# Fitting a helical minibinder to PduH

The surface this binder covers on PduH, a protein from Streptococcus, is made mostly of loops, with a few strand residues and the end of a helix among them. It offers aromatic and aliphatic side chains to rest against, along with exposed backbone for hydrogen bonding.

The target sequence, which may be one domain of the protein: MTIQLSNKPKIIFYIPKDSETTVFDQVGFGIEEEGIPFEYIQAESVEDVVLTAHRASHESSLLVGIAANKHDIVLHYRNLPKEKYVYRIKQYDGVGNRELRLLGTNAARLVKGVPFNTSSIFDVTF

The starting minibinder, 66 residues long: SKEKEAKQDYQQIFIMLLKMVRSGKPEAEVRRQHDEMVQHLKDNYPDKSIREKLKELLPIILKDAQ

Folding the sequences together gives this model.
Amino acid sequence: MTIQLSNKPKIIFYIPKDSETTVFDQVGFGIEEEGIPFEYIQAESVEDVVLTAHRASHESSLLVGIAANKHDIVLHYRNLPKEKYVYRIKQYDGVGNRELRLLGTNAARLVKGVPFNTSSIFDVTF
Amino acid sequence: SKEKEAKQDYQQIFIMLLKMVRSGKPEAEVRRQHDEMVQHLKDNYPDKSIREKLKELLPIILKDAQ
């Protein structure tokens, strides 16, 4: 018997245990406005935000993971190499609501396979 | 800048190819589209680093169909 209720398709979003989820509201709104469910998971520490986002993408049945540490938010995809995240926002406490929301929108768009909404604030690993 | 434009084009190509694989397009069609996008990057951006990264992406995306 498979326990499907606890494994419903969702984007997985790791955050530090001592963070309020409201810090990430705009990211969540971006995901939800595209019609994709997500779940926060609070972790004791997020020392390597890139590897944590990659782990989230492997735990997500939608193949998309997000992680935040104290400074950065990373969007990742299961089949990419661990180092090659999709997008990163550096120092998100200095970034406006629009860009935070766009990161969430792009996480959902990655799930759906539709074009991204780009921003110059998004860091790319090339 | 041209570098930022190339990186944005790359990400849009990535998501387009990923959609094709997830939609069940034949591998040959995905490879053809990929080759057209490599040529697009060559035509629009003189620096080869981005199109070389797109060449590296193809086997990664094709694994998505497995």

The binder's first helix supplies most of the starting interface, reaching from target F126, past F116, to Y77. Its third helix adds contacts around target N79 and F126. All structures and effects on binding described here are computed rather than measured. Each variant is built from the best design so far, called the reference, and compared with it.

## The polar contacts around target Y77 and F116

The first variant, Q12E/R22E, ranks far lower than the starting design. In the reference, binder Q12 hydrogen bonds to the backbone of target F116, while binder R22 bonds to target Y77 and the backbone of L110 and V111. Glutamate normally cannot donate hydrogen bonds, which may matter here, but the variant has no reliable placement and neither substitution is tested alone.

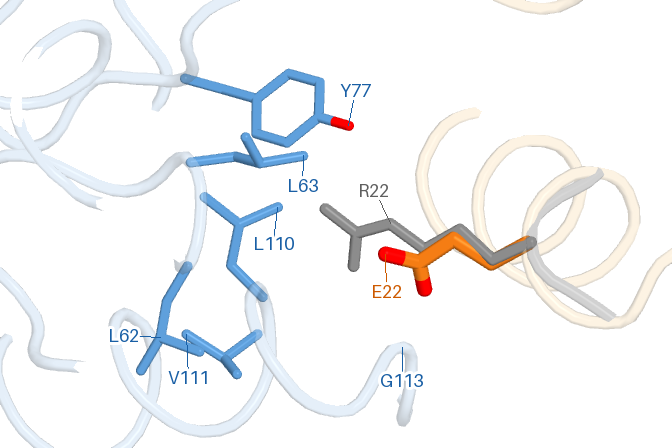
R22E overlaid on the reference pose near target Y77, L110 and V111, with the old side chain gray, the new one orange and target residues blue. Only one of the repeated predictions is pictured each time, with dashes for its possible hydrogen bonds; a bond that most other predictions lack is treated as absent in the text.

With R22E/D64N, the modelled interaction gets much weaker. Binder D64, on the third helix, hydrogen bonds to target Y77 and N79, so this pair alters two partners of the same tyrosine. Disturbing both could be costly, though the predicted complex is too uncertain to show what replaces them.

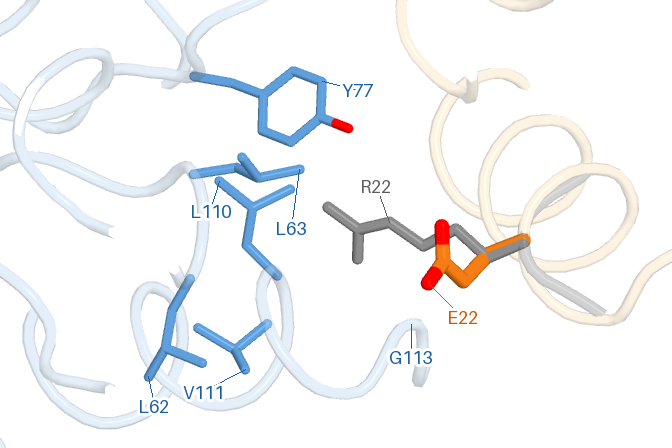
R22E overlaid on the reference pose, beside target L63, Y77, L110 and V111.

K4L/K7R/Q12E also ranks far lower. All three sit early in the first helix, where K4 grazes target S120, K7 lies against target F126, and Q12 meets target F116. The variant cannot be placed with confidence, so the effects of altered charge and of the bulkier arginine cannot be separated.

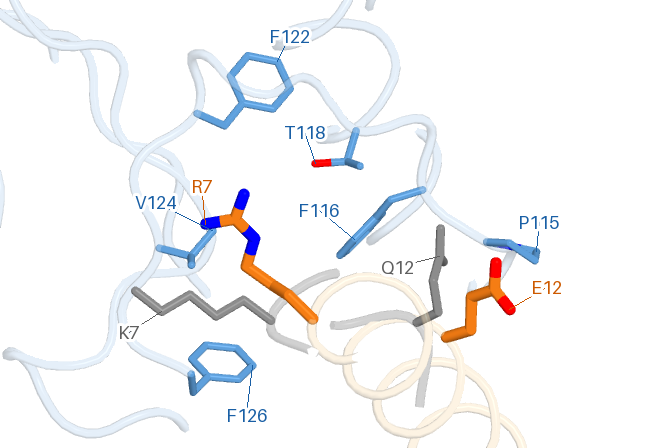
K7R and Q12E with target F116, T118, V124 and F126.

Y10F/L18E/D64F greatly weakens the modelled interaction. Binder Y10, which rests on target F126, loses its hydroxyl. Beside target Y77, a nonpolar leucine becomes charged and a hydrogen-bonding aspartate becomes an aromatic ring. That reversal of chemistry plausibly suits the tyrosine poorly, but there is no dependable structure to confirm it.

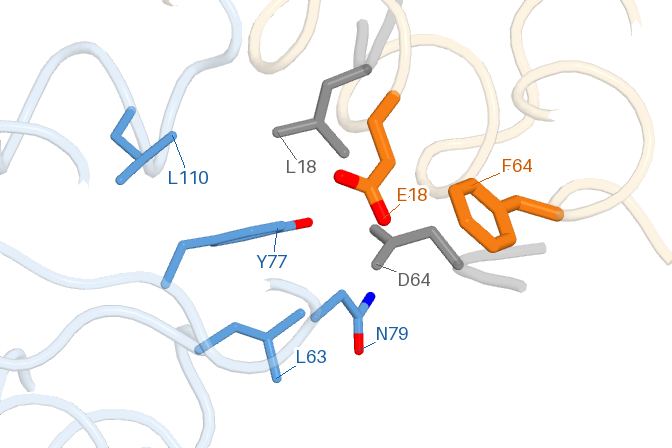
L18E and D64F near target L63, Y77, N79 and L110.

Next comes Q11M/Q12E/D64N, which ranks far below the reference. Binder Q11 hydrogen bonds to the backbone of target V86 and touches target Y87, F116 and V124. Methionine gives up that amide while two other polar contacts are also being altered. No clear arrangement emerges, and the starting design remains the reference.

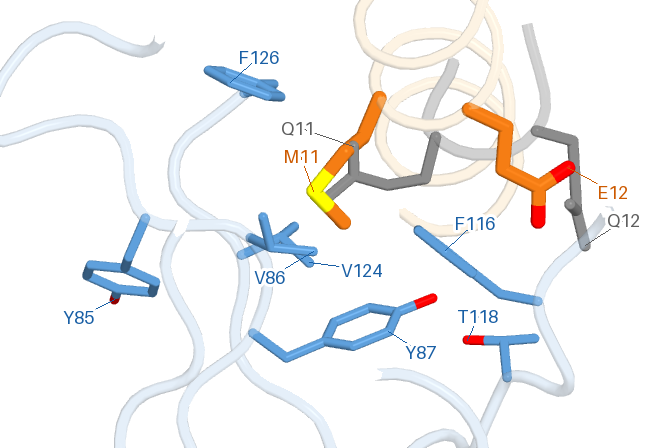
Q11M and Q12E among target V86, Y87, F116 and V124.

## Along the first helix, from target F126 to L63

Y10L/R22E makes the modelled interaction much stronger and becomes the reference. Binder L10 touches target F126, as the tyrosine did. Binder E22 keeps a hydrogen bond to target Y77, gives up those to the L110 and V111 backbone, and reaches target L63.

The whole binder also shifts. Its K7 gains a hydrogen bond to the backbone of target F126, and its Q8 to the backbone of target S119 and F122, while its Q11 and F14 lose some nonpolar contacts. Since R22E also appears in two much lower-ranked variants, its effect probably depends on its company. The smaller residue at position 10 may permit the new fit, but Y10L is never tested alone.

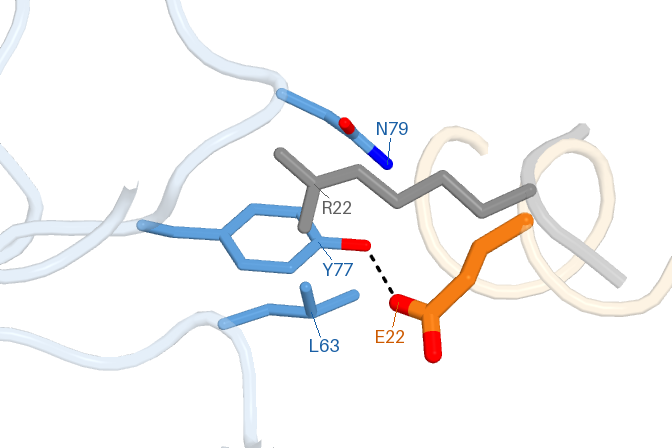
R22E near target L63, Y77 and N79, with the earlier binder overlaid on the variant's pose.

On this new background, K7R alone ranks far lower. Arginine keeps both the lysine's contact with target F126 and its backbone hydrogen bond there. Elsewhere, binder Q8 loses its bond to target F122, while binder I15 and K19 pick up contacts. The broader arginine tip may nudge the helix, although the local contacts do not explain so large a drop.

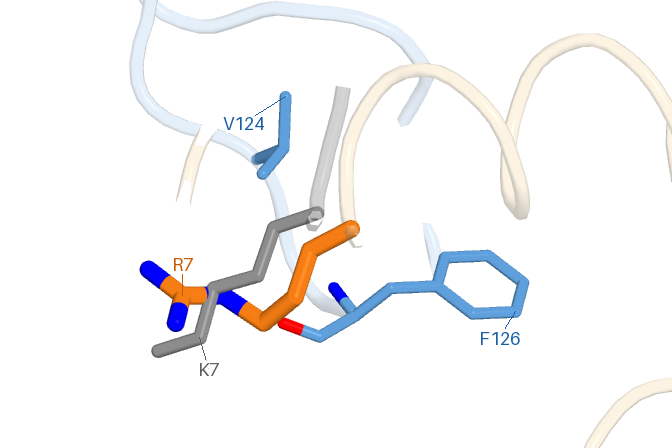
K7R beside target V124 and F126.

For Q12E/K19R/E22A, the modelled interaction is much weaker. Binder E12 preserves the contacts with target F116, and R19 keeps the lysine's bond to the target L110 backbone while trading target Y77 for G113. Alanine at 22 loses target L63 and Y77 and only brushes N79. Binder L18 also leaves Y77, so a general retreat from that tyrosine may contribute.

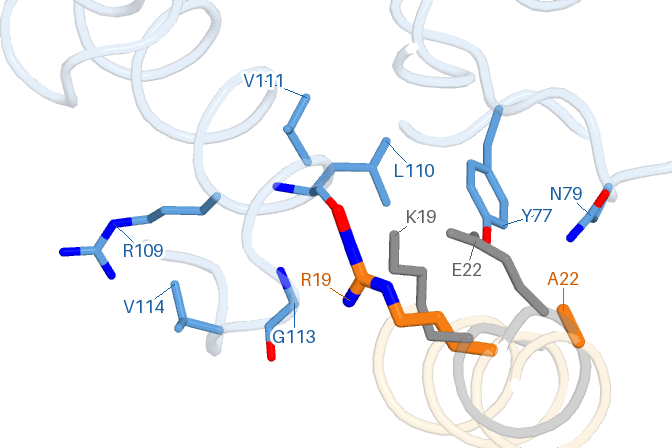
K19R and E22A with target Y77, N79, L110 and G113.

K4L/Q11M/Q12E ranks higher, and all three substitutions are carried forward. Binder L4 stays against target S120 without the lysine's backbone hydrogen bonds. M11 exchanges bonds to the target Y85 and V86 backbone for nonpolar contact with L80 and V86, and still touches F126. E12 holds target F116 as glutamine did. Meanwhile binder Q8 gains a bond to target T118, F14 reaches target P81, and E22 lets go of target L63 and Y77.

A flexible, greasy methionine seems well suited to its neighbours here, but the credit belongs to the set. Each member has already appeared in a much lower-ranked combination on the starting design.

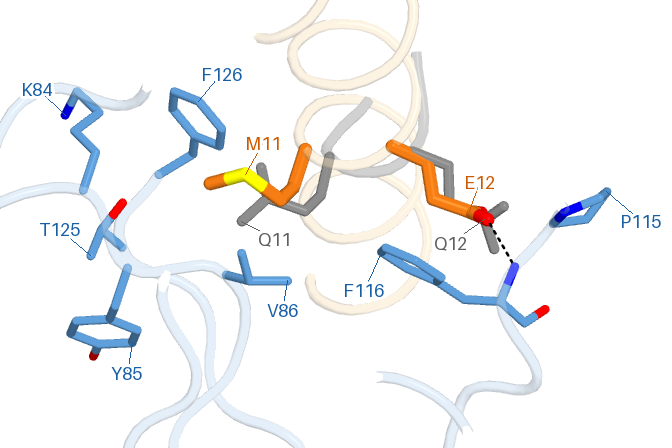
Q11M and Q12E near target Y85, V86, F116 and F126.

K7R/E22M sends the ranking sharply lower. In the reference, binder K7 lies along target V124 and F126 and bonds to the latter's backbone, while binder E22 now bonds to target N79. The variant finds no convincing position. The earlier result for K7R makes it a likely contributor, leaving the effect of methionine unknown.

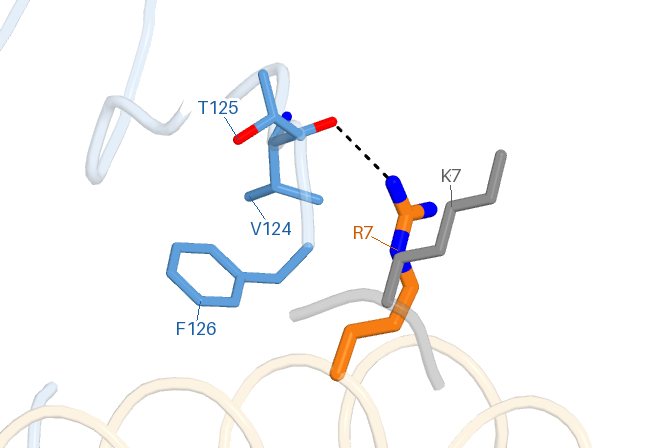
K7R alongside target V124, T125 and F126.

## The patch around target Y77 and L80

With F14L/L18M, the modelled interaction weakens greatly. Both residues lie midway along the first helix, F14 against target L80, P81 and F126, and L18 against target Y77 and L80. The replacements are still hydrophobic, which suggests that shape matters too, though their contacts cannot be predicted reliably.

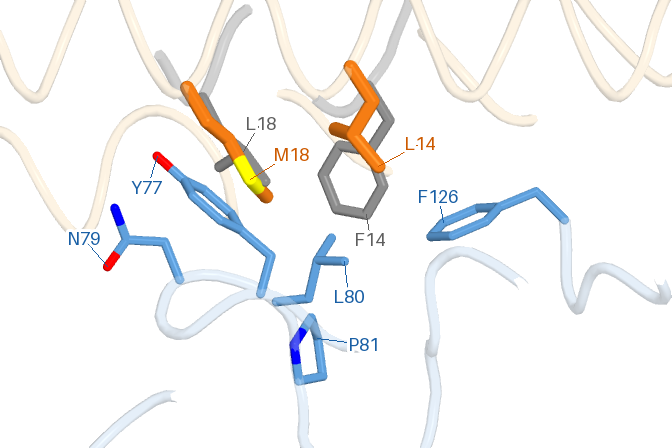
F14L and L18M facing target Y77, L80, P81 and F126.

E12M/L18R/L57M ranks far lower as well. It removes the binder group that hydrogen bonds to target F116, puts a charge where leucine met target Y77 and L80, and changes a third-helix contact with target F126. Any of these could hurt, and the uncertain complex does not distinguish among them.

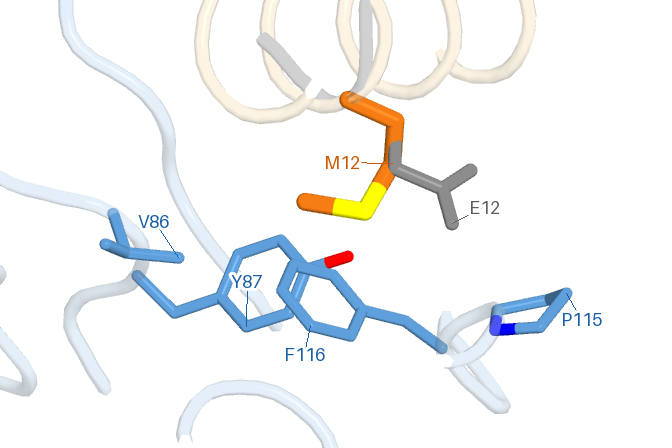
E12M overlaid on the reference pose, near target V86, Y87, P115 and F116.

The single substitution L18K leaves the modelled interaction much weaker. Lysine abandons target Y77 and L80 and touches the polar N79 instead, as might be expected of a charged group offered a nonpolar patch. The effect travels along the helix: binder M11 gains contacts, but K7 and Q8 lose their hydrogen bonds to the target backbone. Leucine may therefore help set the position of the whole helix.

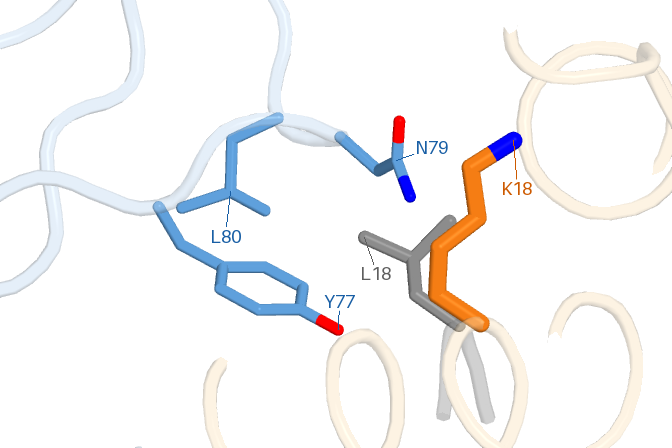
L18K with target Y77, N79 and L80.

## The target backbone from L110 to F126

K19R/L57F ranks far below the reference. Binder R19 retains the bond to the target L110 backbone and adds one to Y77, but loses the lysine's close fit against Y77, L110 and G113. Binder F57 still touches target F126. Farther away, binder Q8 trades its bonds to target T118, S119 and F122 for one to the F116 backbone. That rearrangement may outweigh the new contacts.

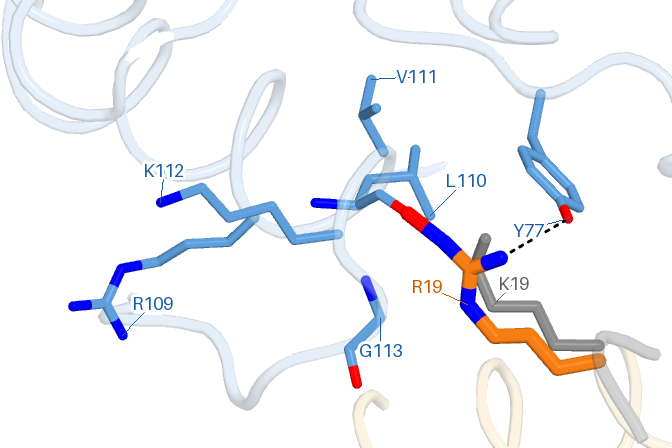
K19R near target Y77, L110, V111 and G113.

K7E/Q8F gives a much weaker modelled interaction. In the reference, binder K7 bonds to the backbone of target F126, and binder Q8 to target T118, S119 and F122. Glutamate reverses the lysine's charge, and phenylalanine has no polar group to stand in for the amide. Losing those bonds is a reasonable explanation, although the variant's placement is unresolved.

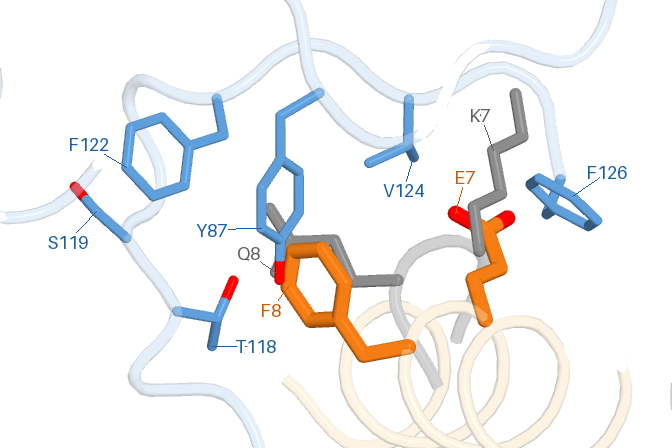
K7E and Q8F among target T118, S119, F122, V124 and F126.

K19R/I60D leaves the ranking about level and is not carried forward. Binder R19 keeps the bond to target L110 and the contact with G113, while binder position 60 has no lasting target contact before or after. Arginine at 19 thus seems tolerable in this setting. Binder L18 also loses target Y77 and L80 at no evident cost, so those contacts alone probably do not explain the L18K result.

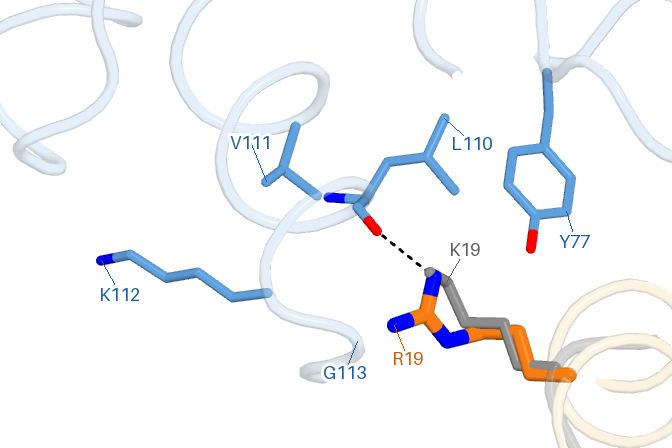
K19R beside target Y77, L110, K112 and G113.

## The nonpolar face over target L80 and F126

I15V strengthens the modelled interaction and joins the reference. Binder I15 touches target Y77, L80, V86, L110 and F116, whereas valine, one carbon smaller, touches only L80. Binder E22 also regains target L63. The shorter side chain may let the helix settle more comfortably, but the contacts themselves offer no clear reason for the gain.

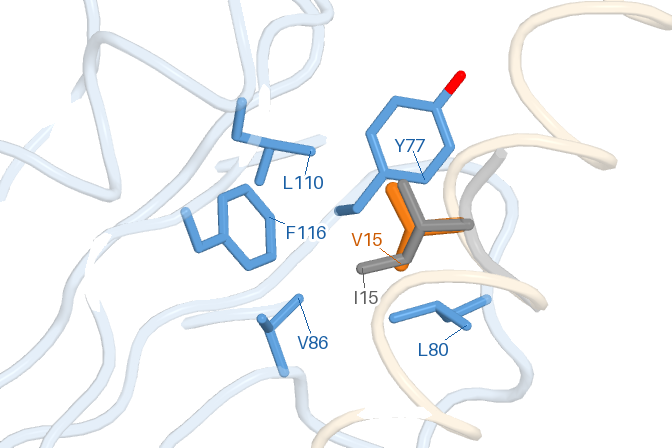
I15V with target Y77, L80, V86, L110 and F116.

L18W ranks far lower. Binder L18 now fits against target Y77, N79 and L80, and tryptophan brings a much larger, rigid ring system to that spot. Crowding is a plausible cause, though no trustworthy arrangement is available to check it.

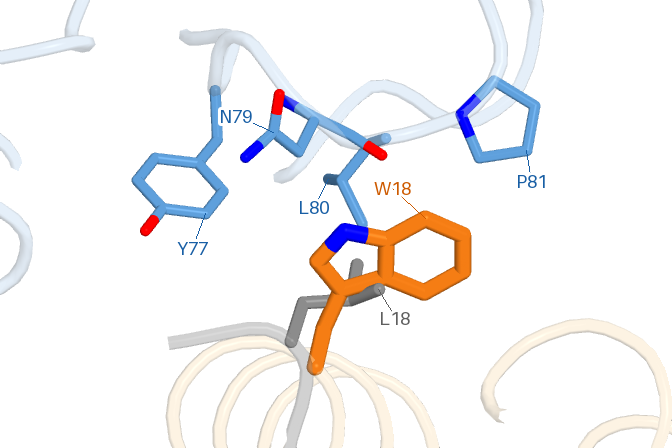
L18W near target Y77, N79, L80 and P81.

With L10K, the modelled interaction becomes much weaker. Binder L10 rests against the ring of target F126, and the lysine variant has no well-defined position on the target. Tyrosine and leucine both make this contact, so the added charge may be what suits it poorly.

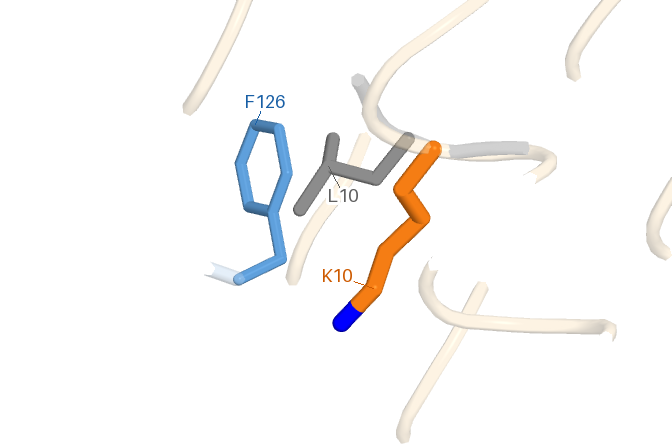
L10K beside target F126.

## The interface as a whole

The best design is the I15V variant, which carries K4L/Y10L/Q11M/Q12E/I15V/R22E relative to the start. It ranks far higher than the starting design, and its interface is predicted with confidence.

Its sequence: SKELEAKQDLMEIFVMLLKMVESGKPEAEVRRQHDEMVQHLKDNYPDKSIREKLKELLPIILKDAQ

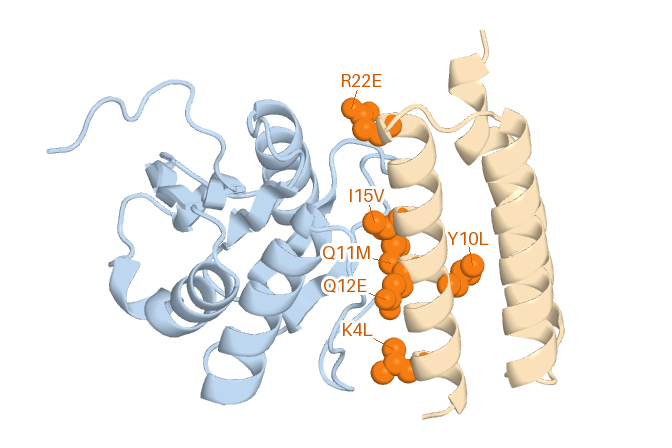
The whole final complex, with the target pale blue, the binder pale orange and side chains that differ from the start shown as orange spheres.

Against PduH, the predictions favor a helix with a nonpolar face of closely matched size. Binder L10, M11, F14, V15 and L18 cover the target from F126 across L80 to Y77, with K53 and L57 of the third helix also resting on target F126. Single substitutions support leucine over lysine at 10, valine over isoleucine at 15, and leucine over lysine or tryptophan at 18.

Around that face, the predictions favor polar side chains that reach the target's backbone. Binder K7 bonds to target F126, and binder Q8 to target S119 and F122, as well as to T118. Binder E12, K19 and E22 bond to target F116, L110 and N79, respectively. Apart from K7, these choices are tested only in combinations and are less certain, as are binder L4, M11 and F14.

The changes to avoid, by these predictions, are arginine at 7, a positive charge at 10, and charge or great bulk at 18. Substitutions that pull binder Q8 away from its target loop also deserve caution, since they accompany a much weaker modelled interaction even when new contacts form elsewhere.